The target is a Knr4/Smi1-like domain-containing protein.

Target sequence: MNVEDFKQLLDERKRSHPIWFELPSDRLASQTQILEAQQALGLQLPADYTWFLKECGGGYFALAMLYSLDSSSDFHLVQINRAHPAITGRHLLFSENGCGDFYGFRIENRHCLAPVEFFDHSCGQWQTSRYNGLLSFLAEVALSN

Starting minibinder sequence: MSRSAEEVAERIAESLVSSARPSGGGLRTKLKTARRSLRNLPDEFRKPFPSRASFEFAVFLAAARFLSELLR

Modelled complex:
């Protein structure tokens, strides 16, 4: 899914499901905050995630929650990943369901791979998902019921 | 017998929705009241959640989904 199609879907869902957007999102990331987070994490974030952080912010986002770079957030990307060393050896966490499960990108050569993986706390292992990138994940998980 | 975090969040969300108008202001007020009440819940209900922030998100998610189905 490209950014243009995602924006069109997002605008339509804001009109059809305003309740999903009742809680405020986190503040938008600056380019400086993105560069600082990439240095702190030792990797390059996916381009669609940096777009999302700059344009949407993160935190609460419709029916999902995405880690943000807002310094006041309970869901700060760098802080959350540092808090889960047992599962972040080869993955960057970017979201959760609030119930102990996480979504992440596999890391190879200091870059995030585009496919979304899922950490199921009951099995204790990372699993593949059907989402081939962040925007397709958001379309299905955040913007669909 | 253990309870999954998903079940706990859904039960709390159903209670909030059944007693509220389907408006964002009503839901926000119910969540604020529930935060104060959450300190008194038995540890078994809070234990499955990684944090209070995760718990609040899980309850909001369940409530938002349920309200969306009722307002169709």
């Amino acid at each position: 899914m490209n950014v243009e199609d995602f924006k069109q879907l997002l605008d339509e869902r804001k009109r059809s499901h305003p309740i999903w957007f009742e809680l405020p999102s986190d503040r938008l990331a600056s380019q400086t905050q993105i560069l600082e987070a990439q240095q702190a994490l030792g990797l390059q974030l996916p381009a669609d995630y940096t777009w999302f952080l700059k344009e949407c912010g993160g935190g609460y986002f419709a029916l999902a929650m995405l880690y943000s770079l807002d310094s006041s957030s309970d869901f700060h990307l760098v802080q959350i990943n540092r808090a889960h060393p047992a599962i972040t050896g080869r993955h960057l966490l970017f979201s959760e369901n609030g119930c102990g499960d996480f979504y992440g990108f596999r890391i190879e050569n200091r870059h995030c791979l585009a496919p979304v993986e899922f950490f199921d706390h009951s099995c204790g292992q990372w699993q593949t998902s059907r989402y081939n990138g962040l925007l397709s994940f958001l379309a299905e998980v955040a913007l669909s019921n | 017998m253990s309870r999954s975090a998903e079940e706990v969040a859904e039960r709390i969300a159903e209670s909030l929705v059944s007693s509220a108008r389907p408006s964002g202001g009503g839901l926000r007020t119910k969540l604020k009241t529930a935060r104060r009440s959450l300190r008194n819940l038995p540890d078994e209900f809070r234990k499955p959640f990684p944090s209070r922030a995760s718990f609040e998100f899980a309850v909001f998610l369940a409530a938002a989904r349920f309200l969306s189905e009722l307002l169709r």

All structures and effects here are computed, not measured, with outcomes reflecting how a prediction model rates each interface.

The first variant carries A53W, in helix 4 of the binder, and it ranks far worse than the starting design, our initial reference. Ala53 sits against the target's Asp74 and Phe75, whereas with tryptophan there the binder can no longer be placed reliably. The likely reading is that a site suited to a methyl group has no room for an indole ring. Ala53 stays.

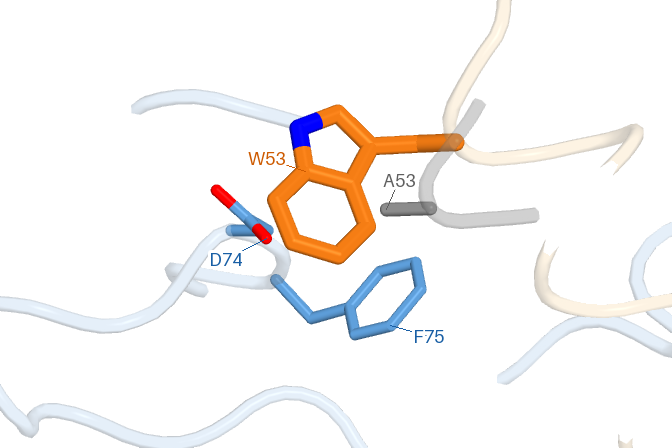
A53W laid onto the reference pose, with the old side chain in gray, the new one in orange and the target's Asp74 and Phe75 in blue. In every panel, a dashed line is a polar contact in that particular model; only those that persist from model to model count as bonds in the text.

With F60L, also in helix 4, predicted affinity rises sharply. The binder's Phe60 lies against the target's Leu23 and Tyr60, and leucine keeps only the Leu23 contact. Elsewhere, binder Arg35 reaches target Pro24, binder Phe57 meets target Phe75, and binder Pro50 shifts from the target's Gly100 to Cys99. A smaller side chain that is still hydrophobic may let the surrounding surfaces settle together more comfortably. This variant becomes the reference.

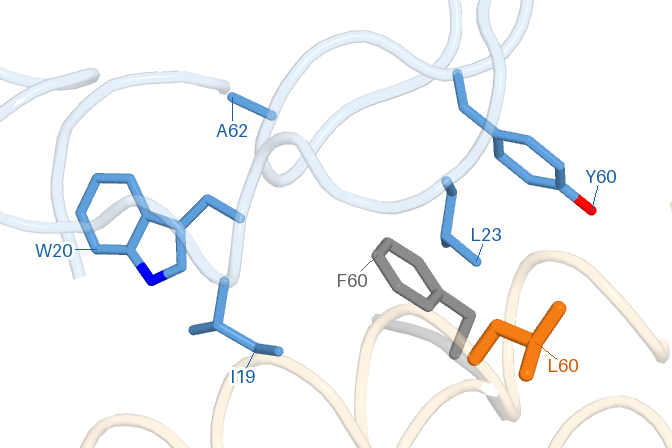
F60L among the target's Ile19, Trp20, Leu23, Tyr60 and Ala62.

Combining R28L in helix 2 with E56M and S68Y in helix 4 makes predicted affinity fall steeply. In the reference, Arg28 forms a salt bridge with target Glu22, Glu56 grazes target Tyr60, and Ser68 hydrogen-bonds to target Trp20. The variant has no dependable pose, so its contacts cannot be read. Tyrosine might crowd the site that serine occupies, but the three effects cannot be separated, and none of the substitutions is kept.

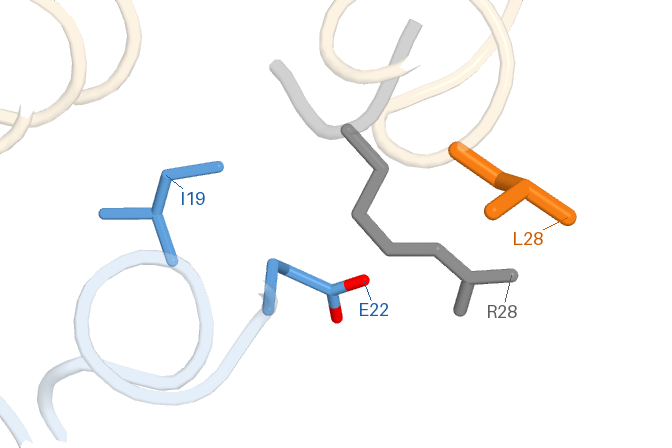
R28L laid onto the reference pose, beside the target's Ile19 and Glu22.

The next variant joins R35L in helix 2 to S54T and F57Y in helix 4, and it ranks much worse. Before the change, Arg35 touches target Pro24, while Ser54 hydrogen-bonds to target Glu96 and rests on Gly98. Phe57 is surrounded by the target's Tyr60, Ala64, Met65, Phe75 and Asn97. Afterwards, the model finds no convincing placement. Even an added methyl or hydroxyl could be costly in such close quarters, although no single substitution can be blamed. The reference stands.

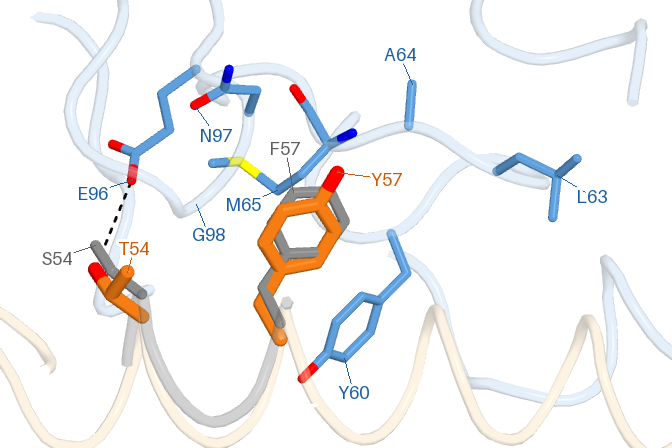
F57Y and S54T, with target residues including Tyr60, Met65, Glu96 and Asn97.

A64N, in helix 4, leaves predicted affinity about where it was. The binder's Ala64 only brushes the target's Ile19, Trp20 and Leu63. Asparagine reaches further, hydrogen-bonding to the Ile19 backbone and leaning on the other two, while binder Lys32 picks up target Glu22. The extra contacts bring no clear benefit, perhaps because stripping water from an amide costs about as much as they return. Alanine is retained.

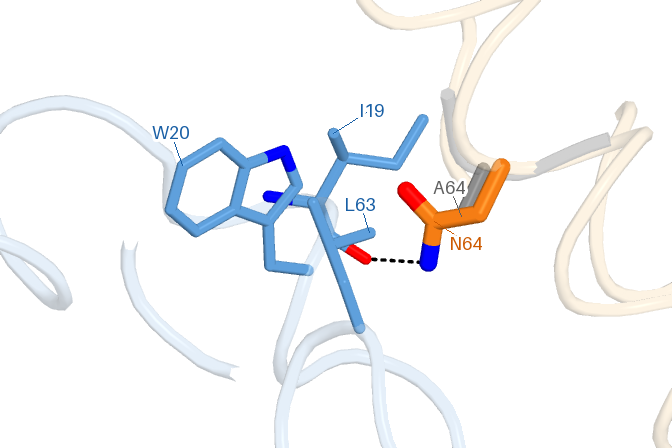
A64N next to the target's Ile19, Trp20 and Leu63.

S68D, near the end of helix 4, ranks better. Serine hydrogen-bonds only to the target's Trp20. Aspartate bonds to both His17 and Trp20 of the target and fits against those two residues and Ile19. A carboxylate can accept hydrogen bonds from two ring NH groups at once, which plausibly explains the gain. Among other shifts, the binder's Phe57 gains a backbone hydrogen bond to target Tyr60, and binder Leu60 now touches that tyrosine too. Asp68 is carried forward.

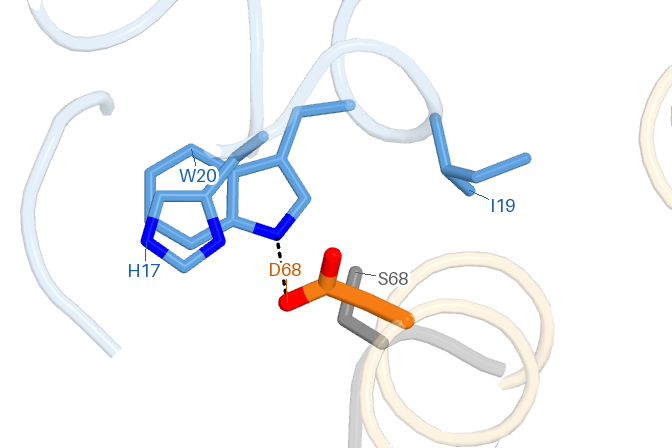
S68D with the target's His17, Ile19 and Trp20.

On this new reference, A64L in helix 4 ranks about the same. Alanine makes only glancing contact with the target's Ile19 and Trp20, while leucine settles against Ile19 and Leu63. Binder Asp68 adds a hydrogen bond to target Asn145, but binder Phe57 loses its backbone bond to target Tyr60, and binder Arg65 leaves target Leu63. Gains and losses may simply cancel, and the substitution is not adopted here.

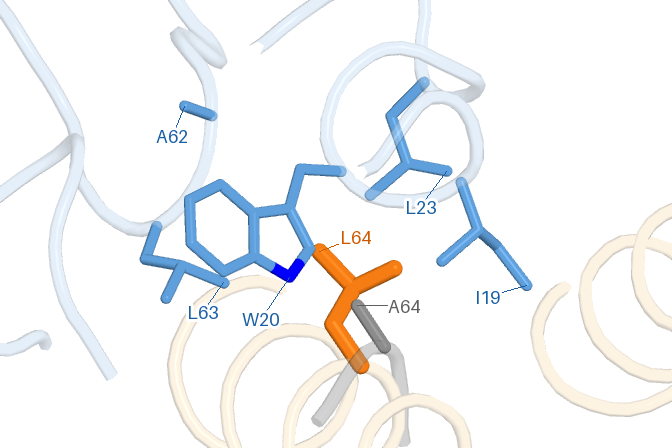
A64L facing the target's Ile19, Trp20, Leu23, Ala62 and Leu63.

When R28L in helix 2 accompanies R65W and D68M in helix 4, predicted affinity falls a long way. In the reference, Arg28 lies against the target's Ile19 and Glu22, Arg65 touches target Leu63 and hydrogen-bonds to Asn145, and Asp68 bonds to the target's His17 and Trp20. No trustworthy pose emerges with all three charged residues made hydrophobic. Losing the aspartate is a reasonable suspect, given its earlier benefit, but this variant does not isolate it. All three substitutions are discarded.

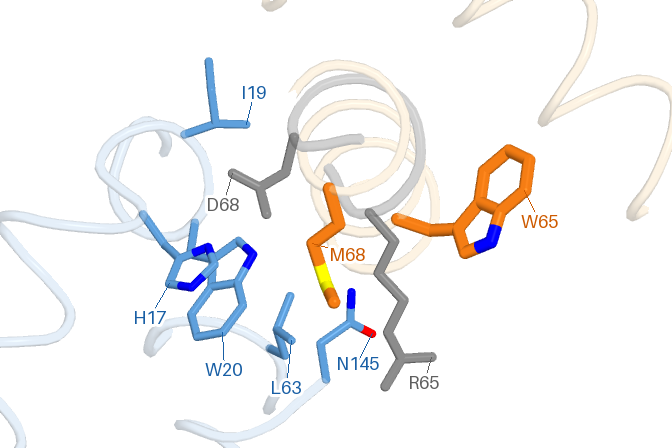
D68M and R65W laid onto the reference pose, near the target's His17, Ile19, Trp20, Leu63 and Asn145.

L61R, A64L and L71E come together in helix 4, and predicted affinity rises. Leu61 touches only the target's Leu63. Arginine keeps that contact, extends to target Asn97 and hydrogen-bonds to its backbone, as suits a long hydrocarbon stem with a polar tip. Where alanine hardly reached the target, Leu64 now nestles among its Ile19, Trp20, Leu23 and Leu63. Leu71 skims target Ile19, and Glu71 has no lasting partner. Since A64L alone made little difference, the gain appears to need at least one of the other substitutions, possibly acting with it. All three enter the reference.

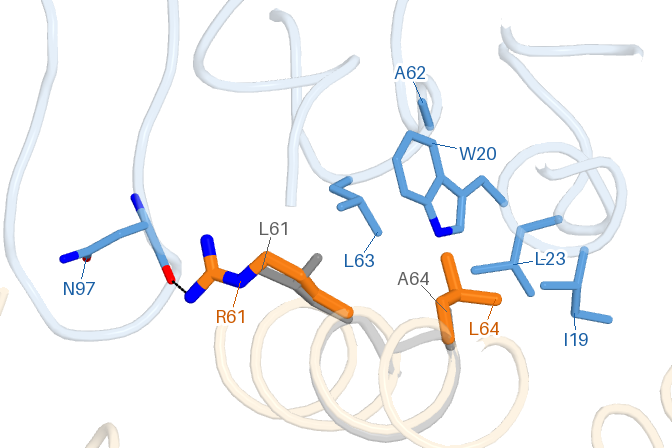
A64L and L61R, with target residues including Ile19, Trp20, Leu63 and Asn97.

A variant with L31M in helix 2, F49Y in a loop and L67H in helix 4 ranks worse. Leu31 spans the target's Ile19, Glu22 and Leu23, but methionine holds only Leu23. Tyr49 firms up a faint contact with target Cys99, and His67 touches target Ile19 as leucine did. The hydrogen bond from binder Arg61 also moves from the backbone of target Asn97 to that of Leu63. Poorer hydrophobic cover for Ile19 is one possible cause, though the substitutions are confounded. The reference is unchanged.

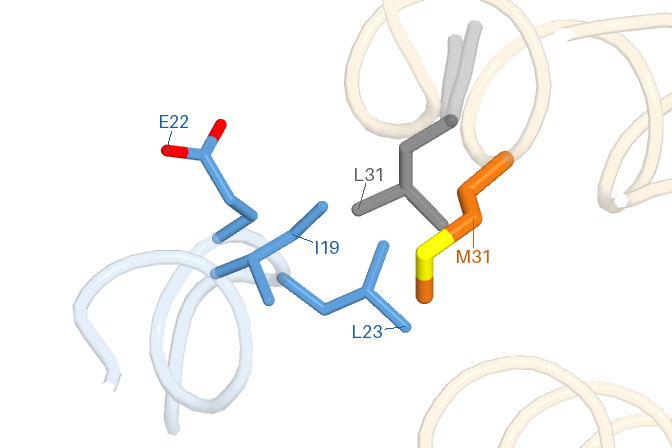
L31M beside the target's Ile19, Glu22 and Leu23.

With R28K and L31V in helix 2 and R61Y in helix 4, predicted affinity falls sharply. Lys28 scarcely reaches target Glu22, with which arginine made a salt bridge. Val31 keeps target Leu23 but lets go of Ile19 and Glu22. Tyr61 stays on target Leu63 and loses Asn97, hydrogen bond included. The interface thins in several places at once, so the damage may be cumulative, and the set is rejected.

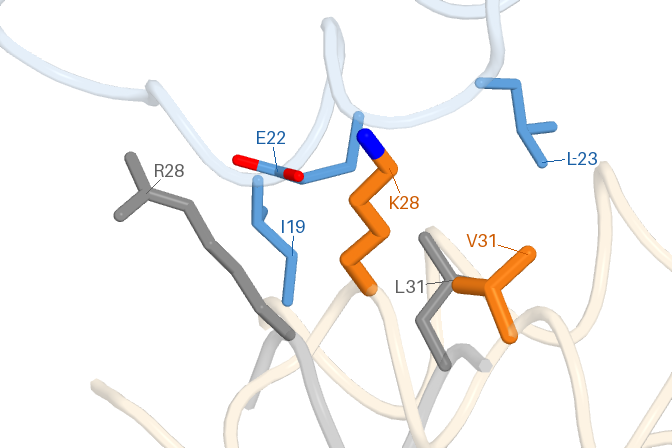
L31V and R28K with the target's Ile19, Glu22 and Leu23.

M1K at the N-terminus, R28Y in helix 2 and the loop substitution F49N together rank far worse. Position 1 has no stable target contact in either form. Tyr28 still touches target Glu22 but cannot form a salt bridge, and Asn49 gives up phenylalanine's light touch on the target's Gly98 and Cys99. The binder's Arg35, Leu60 and Arg61 each lose some packing, although its Arg39 gains a salt bridge to target Asp74. These scattered changes do not single out a cause for so large a drop. Nothing is carried forward.

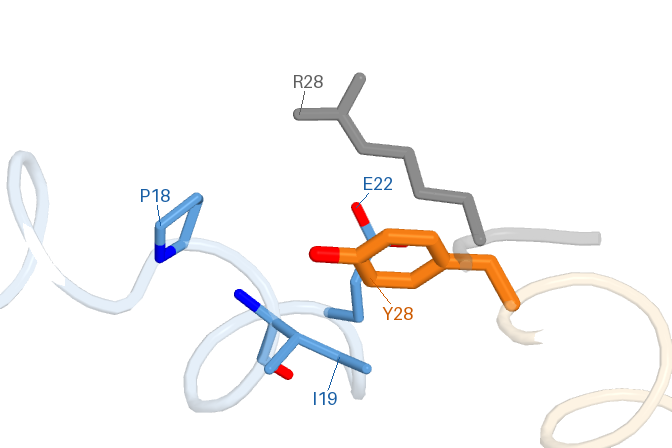
R28Y near the target's Pro18, Ile19 and Glu22.

L67R, in helix 4, makes predicted affinity fall. Both side chains contact the target's Ile19, but a charged residue is presumably a poorer partner than leucine for that nonpolar surface. The effect may also spread: the binder's Arg35 and Pro50 lose target Leu23 and Cys99 respectively, and binder Arg61 again switches its hydrogen bond from the target's Asn97 to Leu63. Leu67 remains.

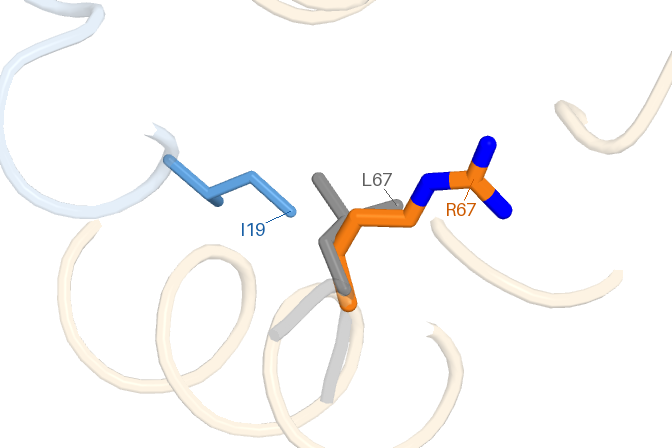
L67R against the target's Ile19.

The single substitution L31A, in helix 2, ranks worse. Leucine covers the target's Ile19, Glu22 and Leu23, whereas alanine only just reaches Leu23. The binder's Arg28, Arg35 and Arg61 lose packing contacts as well. Methionine and valine also gave up Ile19 and Glu22, which suggests that leucine's particular length and branching suit this spot. The reference keeps Leu31.

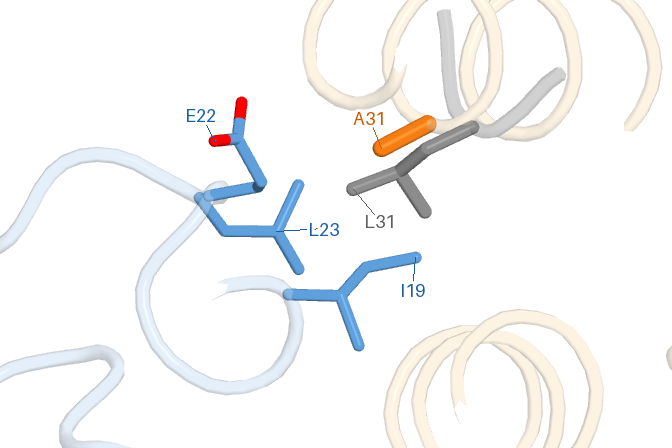
L31A alongside the target's Ile19, Glu22 and Leu23.

With S2L near the N-terminus, R28M in helix 2 and R65I in helix 4, predicted affinity is essentially unchanged. Neither residue at position 2 engages the target consistently. Met28 rests on target Glu22 without the salt bridge, and Ile65 keeps arginine's contacts with the target's Leu63 and Asn145 without the hydrogen bond. Binder Arg61 trades its bond to the backbone of target Asn97 for one to Leu63. These particular polar interactions therefore look dispensable, unless the substitutions offset one another. The variant is set aside.

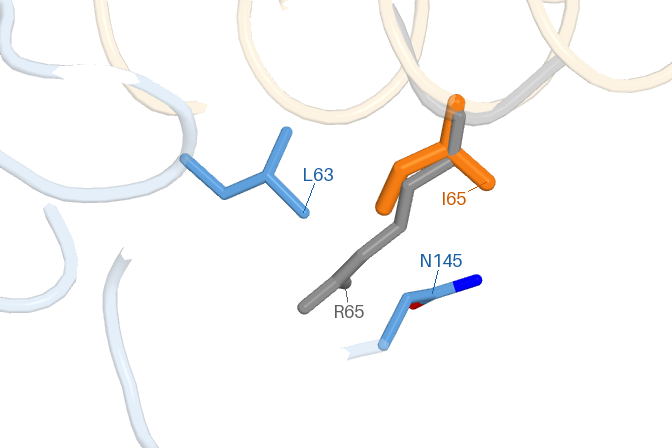
R65I with the target's Leu63 and Asn145.

R28S alone, in helix 2, ranks about level with the reference. Serine still touches the target's Glu22 and replaces arginine's salt bridge with a hydrogen bond. A neutral polar contact seems to serve as well as the charge pair, so losing that salt bridge is unlikely, by itself, to explain the earlier large falls. Arg28 stays in place.

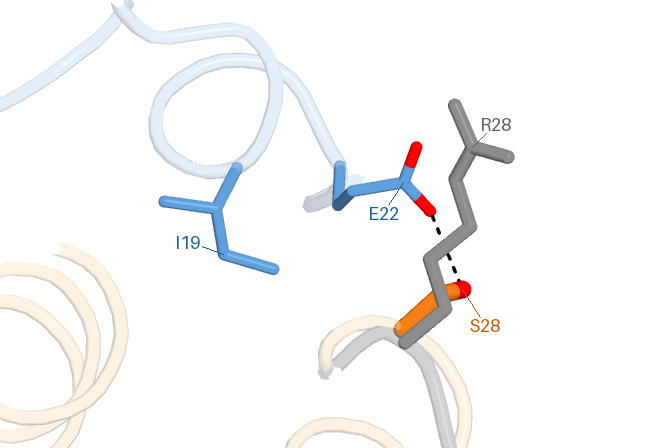
R28S beside the target's Ile19 and Glu22.

The best design overall carries F60L, L61R, A64L, S68D and L71E. It ranks far better than the start, and its interface is predicted with confidence.

Final sequence: MSRSAEEVAERIAESLVSSARPSGGGLRTKLKTARRSLRNLPDEFRKPFPSRASFEFAVLRAALRFLDELER

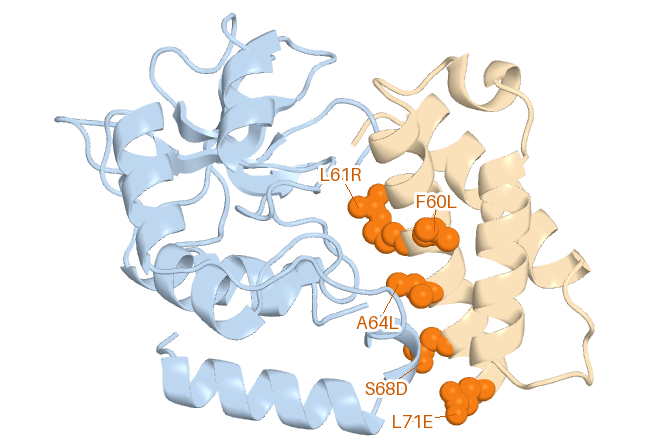
The whole final complex, with the target in pale blue, the binder in pale orange and side chains that differ from the start as orange spheres.

Against this target, the predictions favor an interface carried by the binder's helix 4 and supported by helix 2. The clearest preferences are leucine over phenylalanine at position 60, beside the target's Leu23 and Tyr60, and aspartate at 68, hydrogen-bonding to the target's His17 and Trp20. Leucines at 31 and 67 are favored around target Ile19. Arg61 and Leu64 extend the interface, but their predicted benefit appears only as a set with Glu71. Early in helix 4, the predictions favor keeping a small Ala53 and, on less direct evidence, Ser54 for target Glu96 and Phe57 for the pocket around the target's Tyr60 and Met65.

Binder positions 28 and 65 seem more forgiving, tolerating serine or methionine at the first and isoleucine at the second. What the predictions advise against is a bulky ring at 53, a shortened side chain at 31 and arginine at 67. They also give little reason to add contacts for their own sake, since neither asparagine nor leucine alone at 64 improves the ranking.